# Interface variants of an antibody Fv against a Nostoc DUF5082 protein

The target is a DUF5082 domain-containing protein from Nostoc.

Target sequence: MTSIIISRLTNVDNIRNNRLRELEETQVDLDSVRTFLKFKKEFEIDKNEVKWKRYLEARKDYILCKRKLQDASIGSIAERLEKLNGDLESGIANLKKELAKLENTITVLQTIERVIGIVSRIVLLAR

Starting Fv, numbered sequentially along each chain: VH: QITLKESGPTLVKPTQTLTLTCTVSGFSLTSYRVHWIRQPPGKALEWLGVIYDTGLTDYNAAFMSRLTITKDNSKNQVVLTMNNMDPVDTATYYCARSEGIPKGFDYWGQGTLVTVSS VL: DIQMTQSPSSLSASVGDRVTITCKASQDIRMFLAWYQQKPGKAPKLLIYDASSRHTGVPDRFSGSGYGTDFTFTISSLQPEDIATYFCQQYLIETLTFGQGTKLEIK

In silico complex, binder last:
């Protein structure tokens, strides 16, 4: 019984570390000059200040939520991580795909924000 | 074709336990989650709870003490059990699905009206 | 819990009119907002998710906008079949919550 509980928490912590690695890899493209210039050039044309500010905030919040996931005690997040791990894995994969395409900035932005939302639910609304 | 259908009694007496079954088709309960929502006549929708693809659950705190959601993946059934029914619990009860990545409730059952009266 | 407040509670408009309904969240929900249409005696139907994305098969006259706490749903040219009650719903965190609804009628 105790050995099974320790093994489960070790497995969940390995899951967390895999998702953190994926979040870090994806952050490279999210913060890239290529991505930044796509949003900036569209802002220069459409003057959509709300979208521009959302993008800047999403970049910051992505880093913040990743750090909170890293710093949380595994026992405090284990159940929520087990519930939401599939969502997070799929969300990160979809974000990687949308950043690679970089075709629709609203879609990219929504995909970034979905990943942030999933992590925020795992760590309980760390805003 | 994706469908959800609620079944169970339409009349329940006060203090009795309500059991409703949501039968799903066109998707797997191991890939999607199912929610229960109710709507009292002329009033707003109230979220009751969810059962995840993993079998874990979350409940609305207001109903938590008397609400249980279970499922059988092989039978494509999700079951709502609600204890100690009261006339204020008269409502149309819906089951609805959501994706793992939240995008609202994309498919709903037609609903079943449950009346609680003596 | 996150409270969702809709305005107006009811609305009467003519065919062809532009209709606007608003929804306010008691705290920041980013883009995690859906809009539903519910016709009498029927289940709700998803129209808009993620504040501004149309669900598959939803006509172009339906649109949504907003971010954070203030959201707007628009029907650009009202049609007779659009008689319904419209709801917003947040899905950032459980407990999931709905607005009280806006009943739309044709004059």
């Amino acid at each position: 019984m105790t050995s099974i509980i320790i093994s489960r928490l070790t497995n969940v912590d390995n899951i967390r570390n895999n998702r953190l690695r994926e979040l870090e890899e994806t952050q490279v493209d999210l913060d890239s000059v290529r991505t930044f210039l796509k949003f900036k050039k569209e802002f220069e044309i459409d003057k959509n200040e709300v979208k521009w500010k959302r993008y800047l905030e999403a970049r910051k919040d992505y880093i913040l939520c990743k750090r909170k996931l890293q710093d949380a005690s595994i026992g405090s997040i284990a159940e929520r991580l087990e519930k939401l791990n599939g969502d997070l894995e799929s969300g990160i994969a979809n974000l990687k795909k949308e950043l690679a395409k970089l075709e629709n900035t609203i879609t990219v932005l929504q995909t970034i924000e979905r990943v942030i939302g999933i992590v925020s639910r795992i760590v309980l609304l760390a805003r | 074709q994706i469908t959800l259908k609620e079944s169970g009694p339409t009349l329940v007496k006060p203090t009795q336990t309500l059991t409703l079954t949501c039968t799903v088709s066109g998707f797997s309960l191991t890939s999607y989650r199912v929610h229960w929502i109710r709507q009292p006549p002329g009033k707003a929708l109230e979220w009751l709870g969810v059962i995840y693809d993993t079998g874990l659950t979350d409940y609305n705190a207001a109903f938590m003490s008397r609400l249980t959601i279970t499922k059988d993946n092989s039978k494509n059934q999700v079951v709502l059990t609600m204890n100690n029914m009261d006339p204020v619990d008269t409502a149309t009860y819906y089951c609805a699905r959501s994706e793992g990545i939240p995008k609202g409730f994309d498919y709903w059952g037609q609903g079943t009206l449950v009346t609680v009266s003596s | 819990d996150i409270q969702m407040t809709q305005s107006p509670s009811s609305l009467s408009a003519s065919v062809g009119d532009r209709v606007t309904i608003t929804c306010k969240a008691s705290q920041d929900i980013r883009m995690f907002l859906a809009w539903y249409q519910q016709k009498p005696g029927k289940a709700p139907k998803l129209l808009i998710y993620d504040a501004s994305s149309r669900h598959t098969g939803v006509p172009d006259r339906f649109s949504g906008s907003g971010y954070g706490t203030d959201f707007t749903f628009t029907i650009s040219s009202l049609q007779p079949e659009d008689i319904a009650t419209y709801f917003c719903q947040q899905y950032l965190i459980e407990t999931l919550t709905f607005g009280q609804g806006t009943k739309l009628e044709i004059k």

All structures and shifts in binding described here are computational predictions, and none has been confirmed by measurement.

## Aromatic contacts and the interface rim

The binder bearing VL F32Y is predicted to engage the target far less tightly than the starting design does. VL Phe32, in CDR-L1, rests against target Arg114 and Gly117, whereas the mutant cannot be placed reliably on the target. Glycine lets a ring approach a helix closely, so an added hydroxyl may find neither room nor a hydrogen-bonding partner. The starting sequence remains the working design.

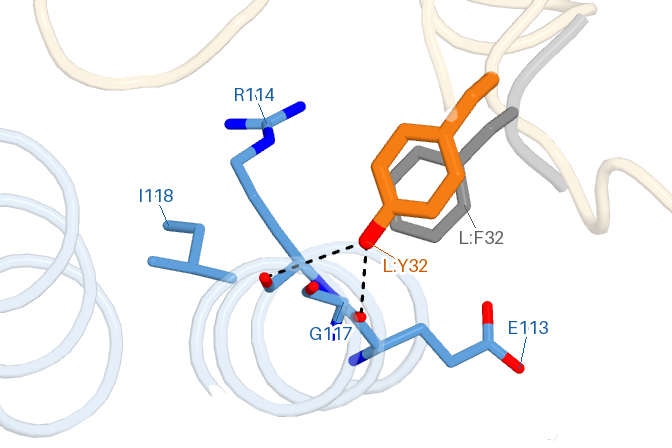
VL F32Y beside target Glu113, Arg114, Gly117 and Ile118, with the old side chain in gray, the new one in orange and target residues in blue. These views use one predicted model apiece and draw its polar contacts as dashes; the text counts only contacts that most of the models share.

Predicted binding with VL I93V worsens. Neither isoleucine nor the shorter valine keeps a steady contact with the target from this CDR-L3 position. Elsewhere, VH Ile101 loses its packing against target Ser90. The effect may be indirect, as the local contacts do not explain it.

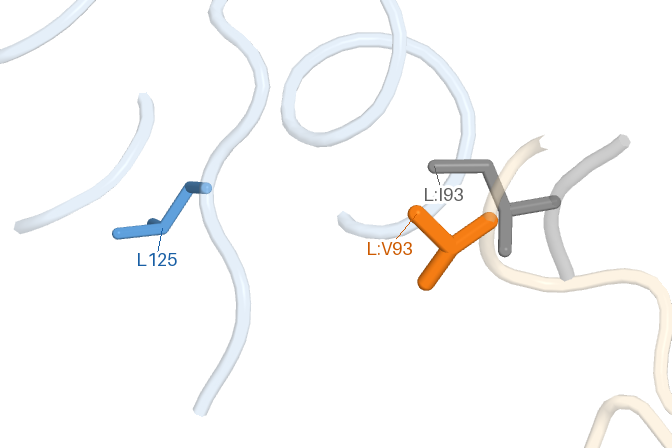
VL I93V, shown with target Leu125.

Under VH Y52F, the interface is expected to become much weaker. VH Tyr52, in CDR-H2, lies against target Lys83, and the mutant has no well-defined binding mode. Phenylalanine keeps the ring and lacks only the hydroxyl, which suggests that this polar group matters, although no hydrogen bond from it to the target is evident.

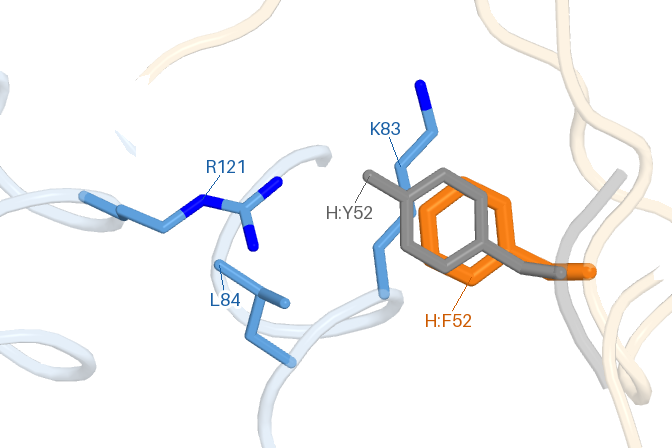
VH Y52F among target Lys83, Leu84 and Arg121.

Carrying VL S53Y, the modelled complex appears less stable than that of the working design. VL Ser53, in CDR-L2, hydrogen-bonds to target Gln110. Tyrosine keeps that bond, adds another to target Thr107 and leans against target Ile106 and Gln110. Farther away, VH Asp58 gains packing with target Lys83, while VH Lys103 comes close to the like charge of target Arg114. This repulsion, or the cost of accommodating a bulky ring, may outweigh the added contacts. Serine is retained.

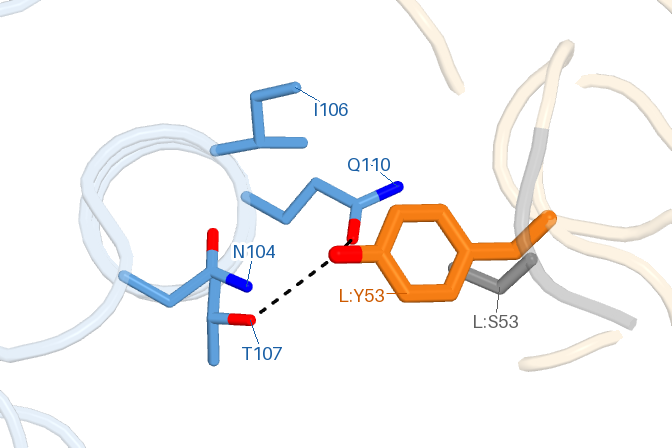
VL S53Y alongside target Asn104, Ile106, Thr107 and Gln110.

## VH loops facing target Lys83 and Asp87

Within the binder, the VH G100Y change sharply decreases predicted affinity. VH Gly100, in CDR-H3, only grazes target Asp87, and with tyrosine no dependable bound arrangement emerges. The loop may need the backbone angles that glycine permits, or it may lack space for a ring at this point.

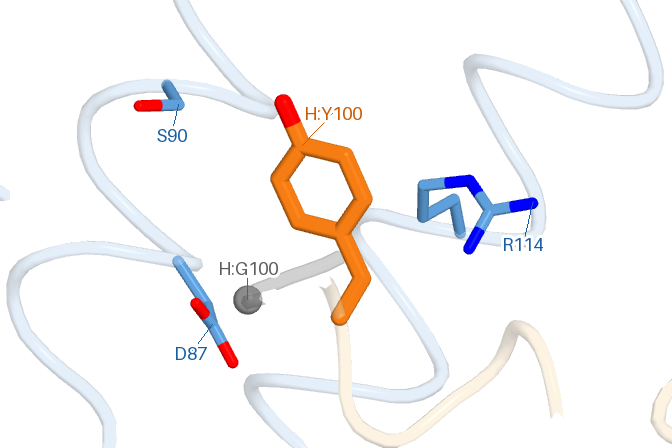
VH G100Y near target Asp87, Ser90 and Arg114.

The binder bearing VH R33V+Y52W is computed to hold the target far less tightly than the working design does. VH Arg33, in CDR-H1, forms a salt bridge with target Asp87 despite lying near the positive target Arg121, and VH Tyr52 contacts target Lys83. The mutant's placement is too uncertain to assign new contacts. Loss of the salt bridge and crowding by the larger indole are both plausible causes, but their effects cannot be separated. Neither change is kept.

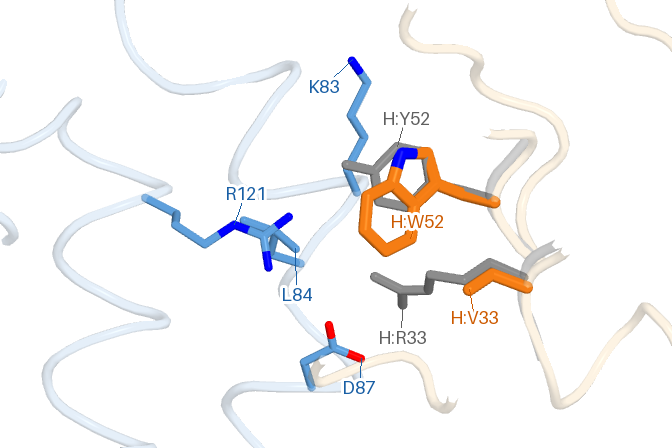
VH R33V+Y52W laid onto the working design's pose, with target Lys83, Leu84, Asp87 and Arg121.

## VL loops along target Gln110 to Arg121

Binding with VL E94H worsens greatly in the prediction. VL Glu94, in CDR-L3, makes a salt bridge with target Arg121, while the mutant yields no trustworthy complex. Histidine is mostly neutral and has a rigid ring, so it probably replaces a flexible carboxylate poorly beside arginine.

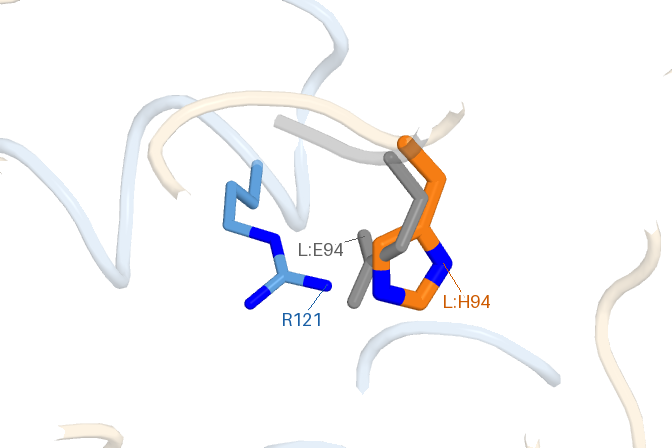
VL E94H, shown with target Arg121.

Under VL M31Q, the modelled interface becomes far weaker. VL Met31, in CDR-L1, nestles against target Gln110, Glu113 and Arg114, and the mutant's contacts cannot be established. Although these target residues have polar tips, their hydrocarbon stems offer a surface suited to methionine. Glutamine has similar reach, but its amide is probably more costly to withdraw from water.

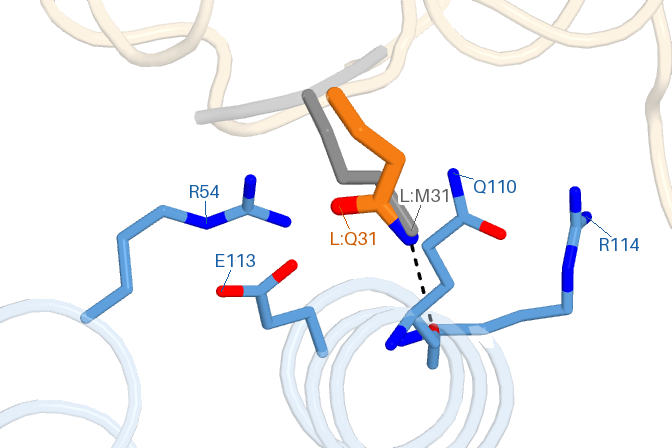
VL M31Q among target Arg54, Gln110, Glu113 and Arg114.

Carrying VL E94Q, the complex is predicted to be less stable than that of the working design. Glutamine preserves the shape of VL Glu94 but removes the charge that pairs with target Arg121, and the bound geometry is again uncertain. The penalty is smaller than with histidine, suggesting that both charge and shape count in this background. The working design is still the starting sequence.

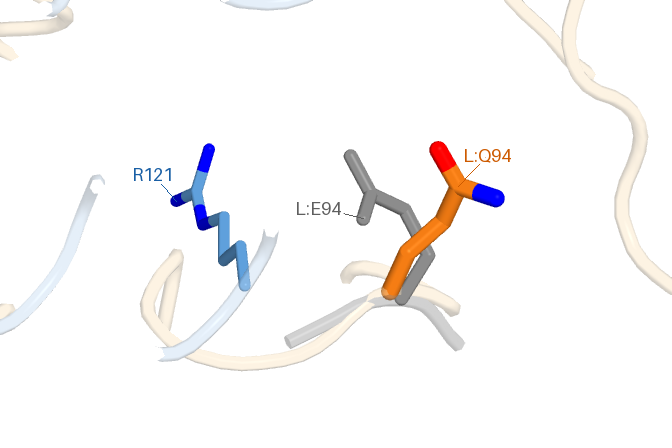
VL E94Q next to target Arg121.

## CDR-H3 and the surrounding loops

Together, the VH L56G+I101F changes increase the binder's predicted affinity. In CDR-H2, VH Leu56 lies against target Lys83, which glycine scarcely reaches. In CDR-H3, VH Ile101 contacts target Ser90 and Arg114, whereas phenylalanine settles against target Asp87, Gly117, Ile118 and Arg121 and makes backbone hydrogen bonds with target Asp87 and Arg114. VL Glu94 also gains packing against target Arg121. The ring plausibly fills the space between the target's helices better, but neither change is tested alone, so the gain belongs to the pair. Both enter the working design.

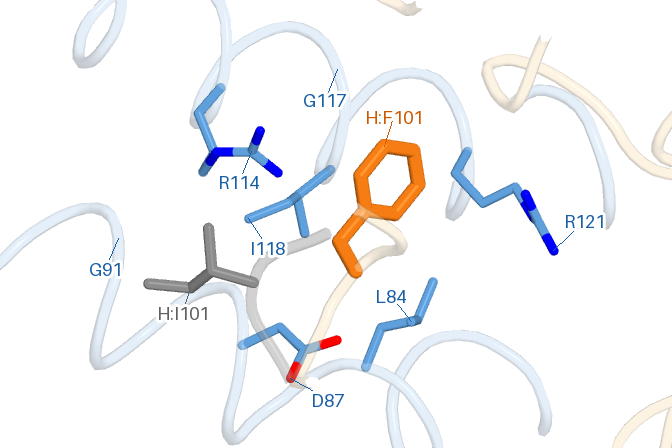
VH I101F surrounded by target Leu84, Asp87, Gly91, Arg114, Gly117, Ile118 and Arg121.

The binder bearing VL I93G is expected to engage the target more tightly than this updated working design does. Isoleucine and glycine both merely brush target Arg121. That arginine also loses its backbone hydrogen bond with VL Leu92 and its salt bridge with VL Glu94, so the contacts do not account for the gain. Glycine may give CDR-L3 a freedom that isoleucine and valine, both β-branched, restrict. The change is carried forward.

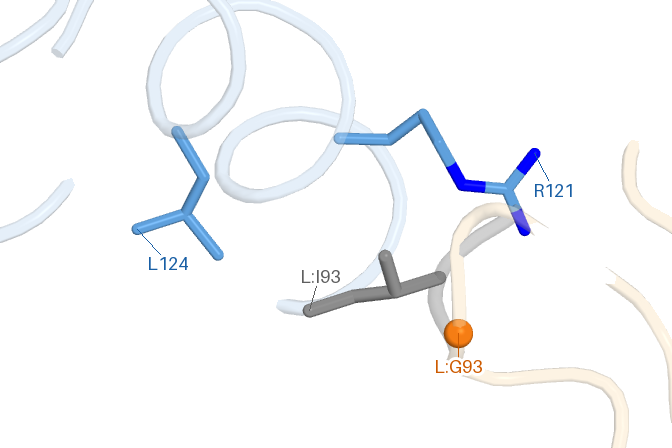
VL I93G near target Arg121 and Leu124.

Computed binding with VH P102G improves. VH Pro102, in CDR-H3, has only marginal contact with target Arg114, while glycine forms a backbone hydrogen bond with it. Replacing proline frees the backbone and restores an amide hydrogen, which may help the loop seat itself next to the target. VH Gly102 joins the working design.

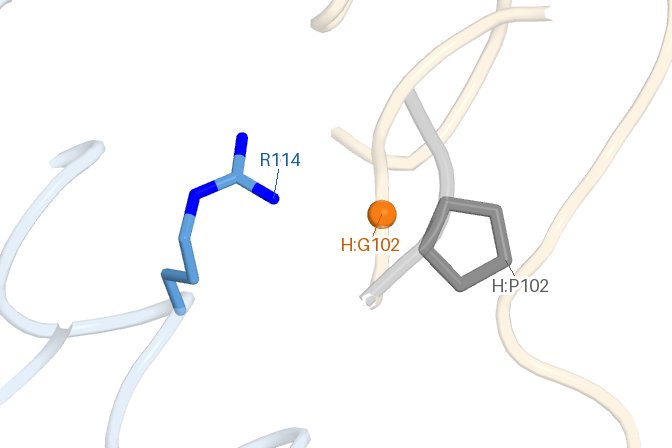
VH P102G, shown with target Arg114.

Under VL M31T, the interface is predicted to become weaker. Threonine gives up methionine's packing against target Gln110, Glu113 and Arg114, and only skims target Arg54 and Glu113. VL Phe32 gains contact with target Glu113, but the framework residue VL Tyr67 loses its packing there, and VH Gly102 loses its bond with target Arg114. Taken with the glutamine mutant, this suggests that the site prefers a side chain that is both long and nonpolar. Methionine stays.

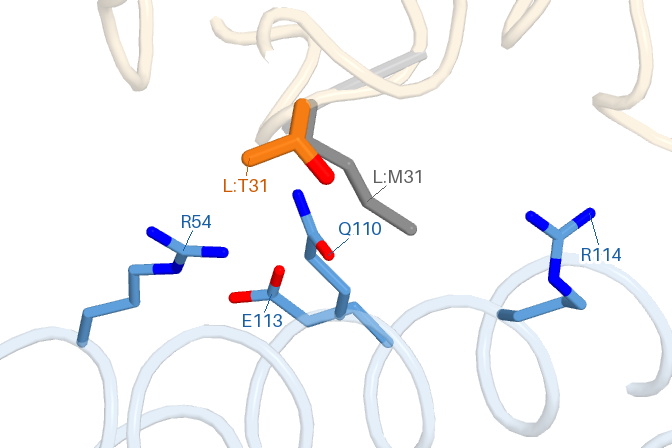
VL M31T among target Arg54, Gln110, Glu113 and Arg114.

Carrying VL Y91E, the modelled complex appears more stable than that of the working design. At this CDR-L3 position, tyrosine and glutamate alike make only glancing contact with target Arg121. Elsewhere, target Glu113 gains a salt bridge with VL Arg30 and packing with VL Phe32. Against this, VH Lys103 nears the like charge of target Arg114, and VH Gly102 loses its bond with that residue. An added negative charge may suit this arginine-rich helix, although the glutamate forms no salt bridge with it and the benefit may be indirect. The change is kept.

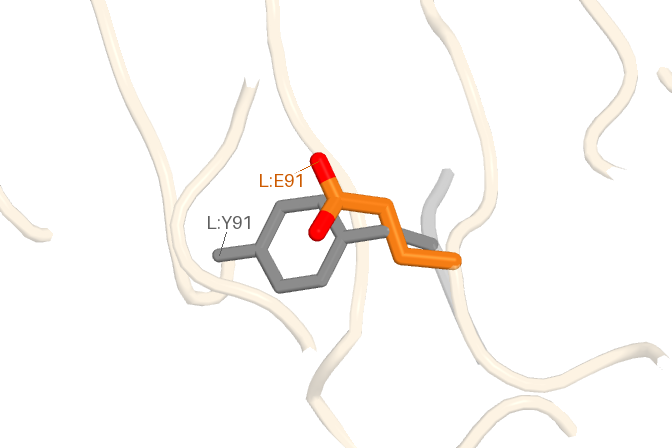
VL Y91E, with no target residue close enough to be drawn.

## The assembled interface

The best design overall combines VH L56G+I101F+P102G with VL Y91E+I93G. It is predicted to bind far better than the starting design, and its interface is modelled with confidence.

Final Fv: VH: QITLKESGPTLVKPTQTLTLTCTVSGFSLTSYRVHWIRQPPGKALEWLGVIYDTGGTDYNAAFMSRLTITKDNSKNQVVLTMNNMDPVDTATYYCARSEGFGKGFDYWGQGTLVTVSS VL: DIQMTQSPSSLSASVGDRVTITCKASQDIRMFLAWYQQKPGKAPKLLIYDASSRHTGVPDRFSGSGYGTDFTFTISSLQPEDIATYFCQQELGETLTFGQGTKLEIK

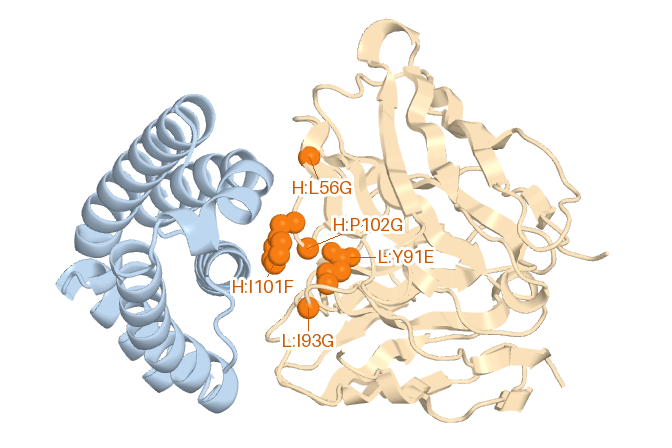
The whole final complex, with the target in pale blue, the binder in pale orange and side chains that differ from the start as orange spheres.

## What this target wants from a binder

The predictions favor nonpolar side chains against the target helix running from Gln110 to Arg121. VH Phe101 and VL Phe32 both lie against target Gly117, and the long VL Met31 covers target Gln110, Glu113 and Arg114. Support for VH Phe101 comes from a mutant that also carries VH Gly56.

Complementary polar groups surround this core in the final model. VH Arg33 pairs with target Asp87, and VH Tyr52, Thr57 and Asp58 gather around target Lys83. VL Asp50 pairs with target Arg114, VL Arg30 with target Asp61 and Glu113, and VL Asp28 with target Arg127. VL Ser53 hydrogen-bonds to target Gln110, and VL Tyr67 to target Glu113 and Arg127. Most of these residues are not tested individually.

In CDR-H3 and CDR-L3, the predictions favor glycine at VH positions 100 and 102 and VL position 93, and glutamate at VL positions 91 and 94. In the final model, VL Gly93 has a backbone hydrogen bond with target Arg121, while VL Glu94 rests against target Leu124, so its original salt bridge appears dispensable in that background.

The predictions disfavor a polar or short replacement for VL Met31, tyrosine in place of VH Gly100 or VL Ser53, and the VH R33V+Y52W pair. They also caution against seemingly conservative changes: valine is poorer than isoleucine at VL position 93, and adding a hydroxyl to VL Phe32 or removing it from VH Tyr52 carries a large predicted cost.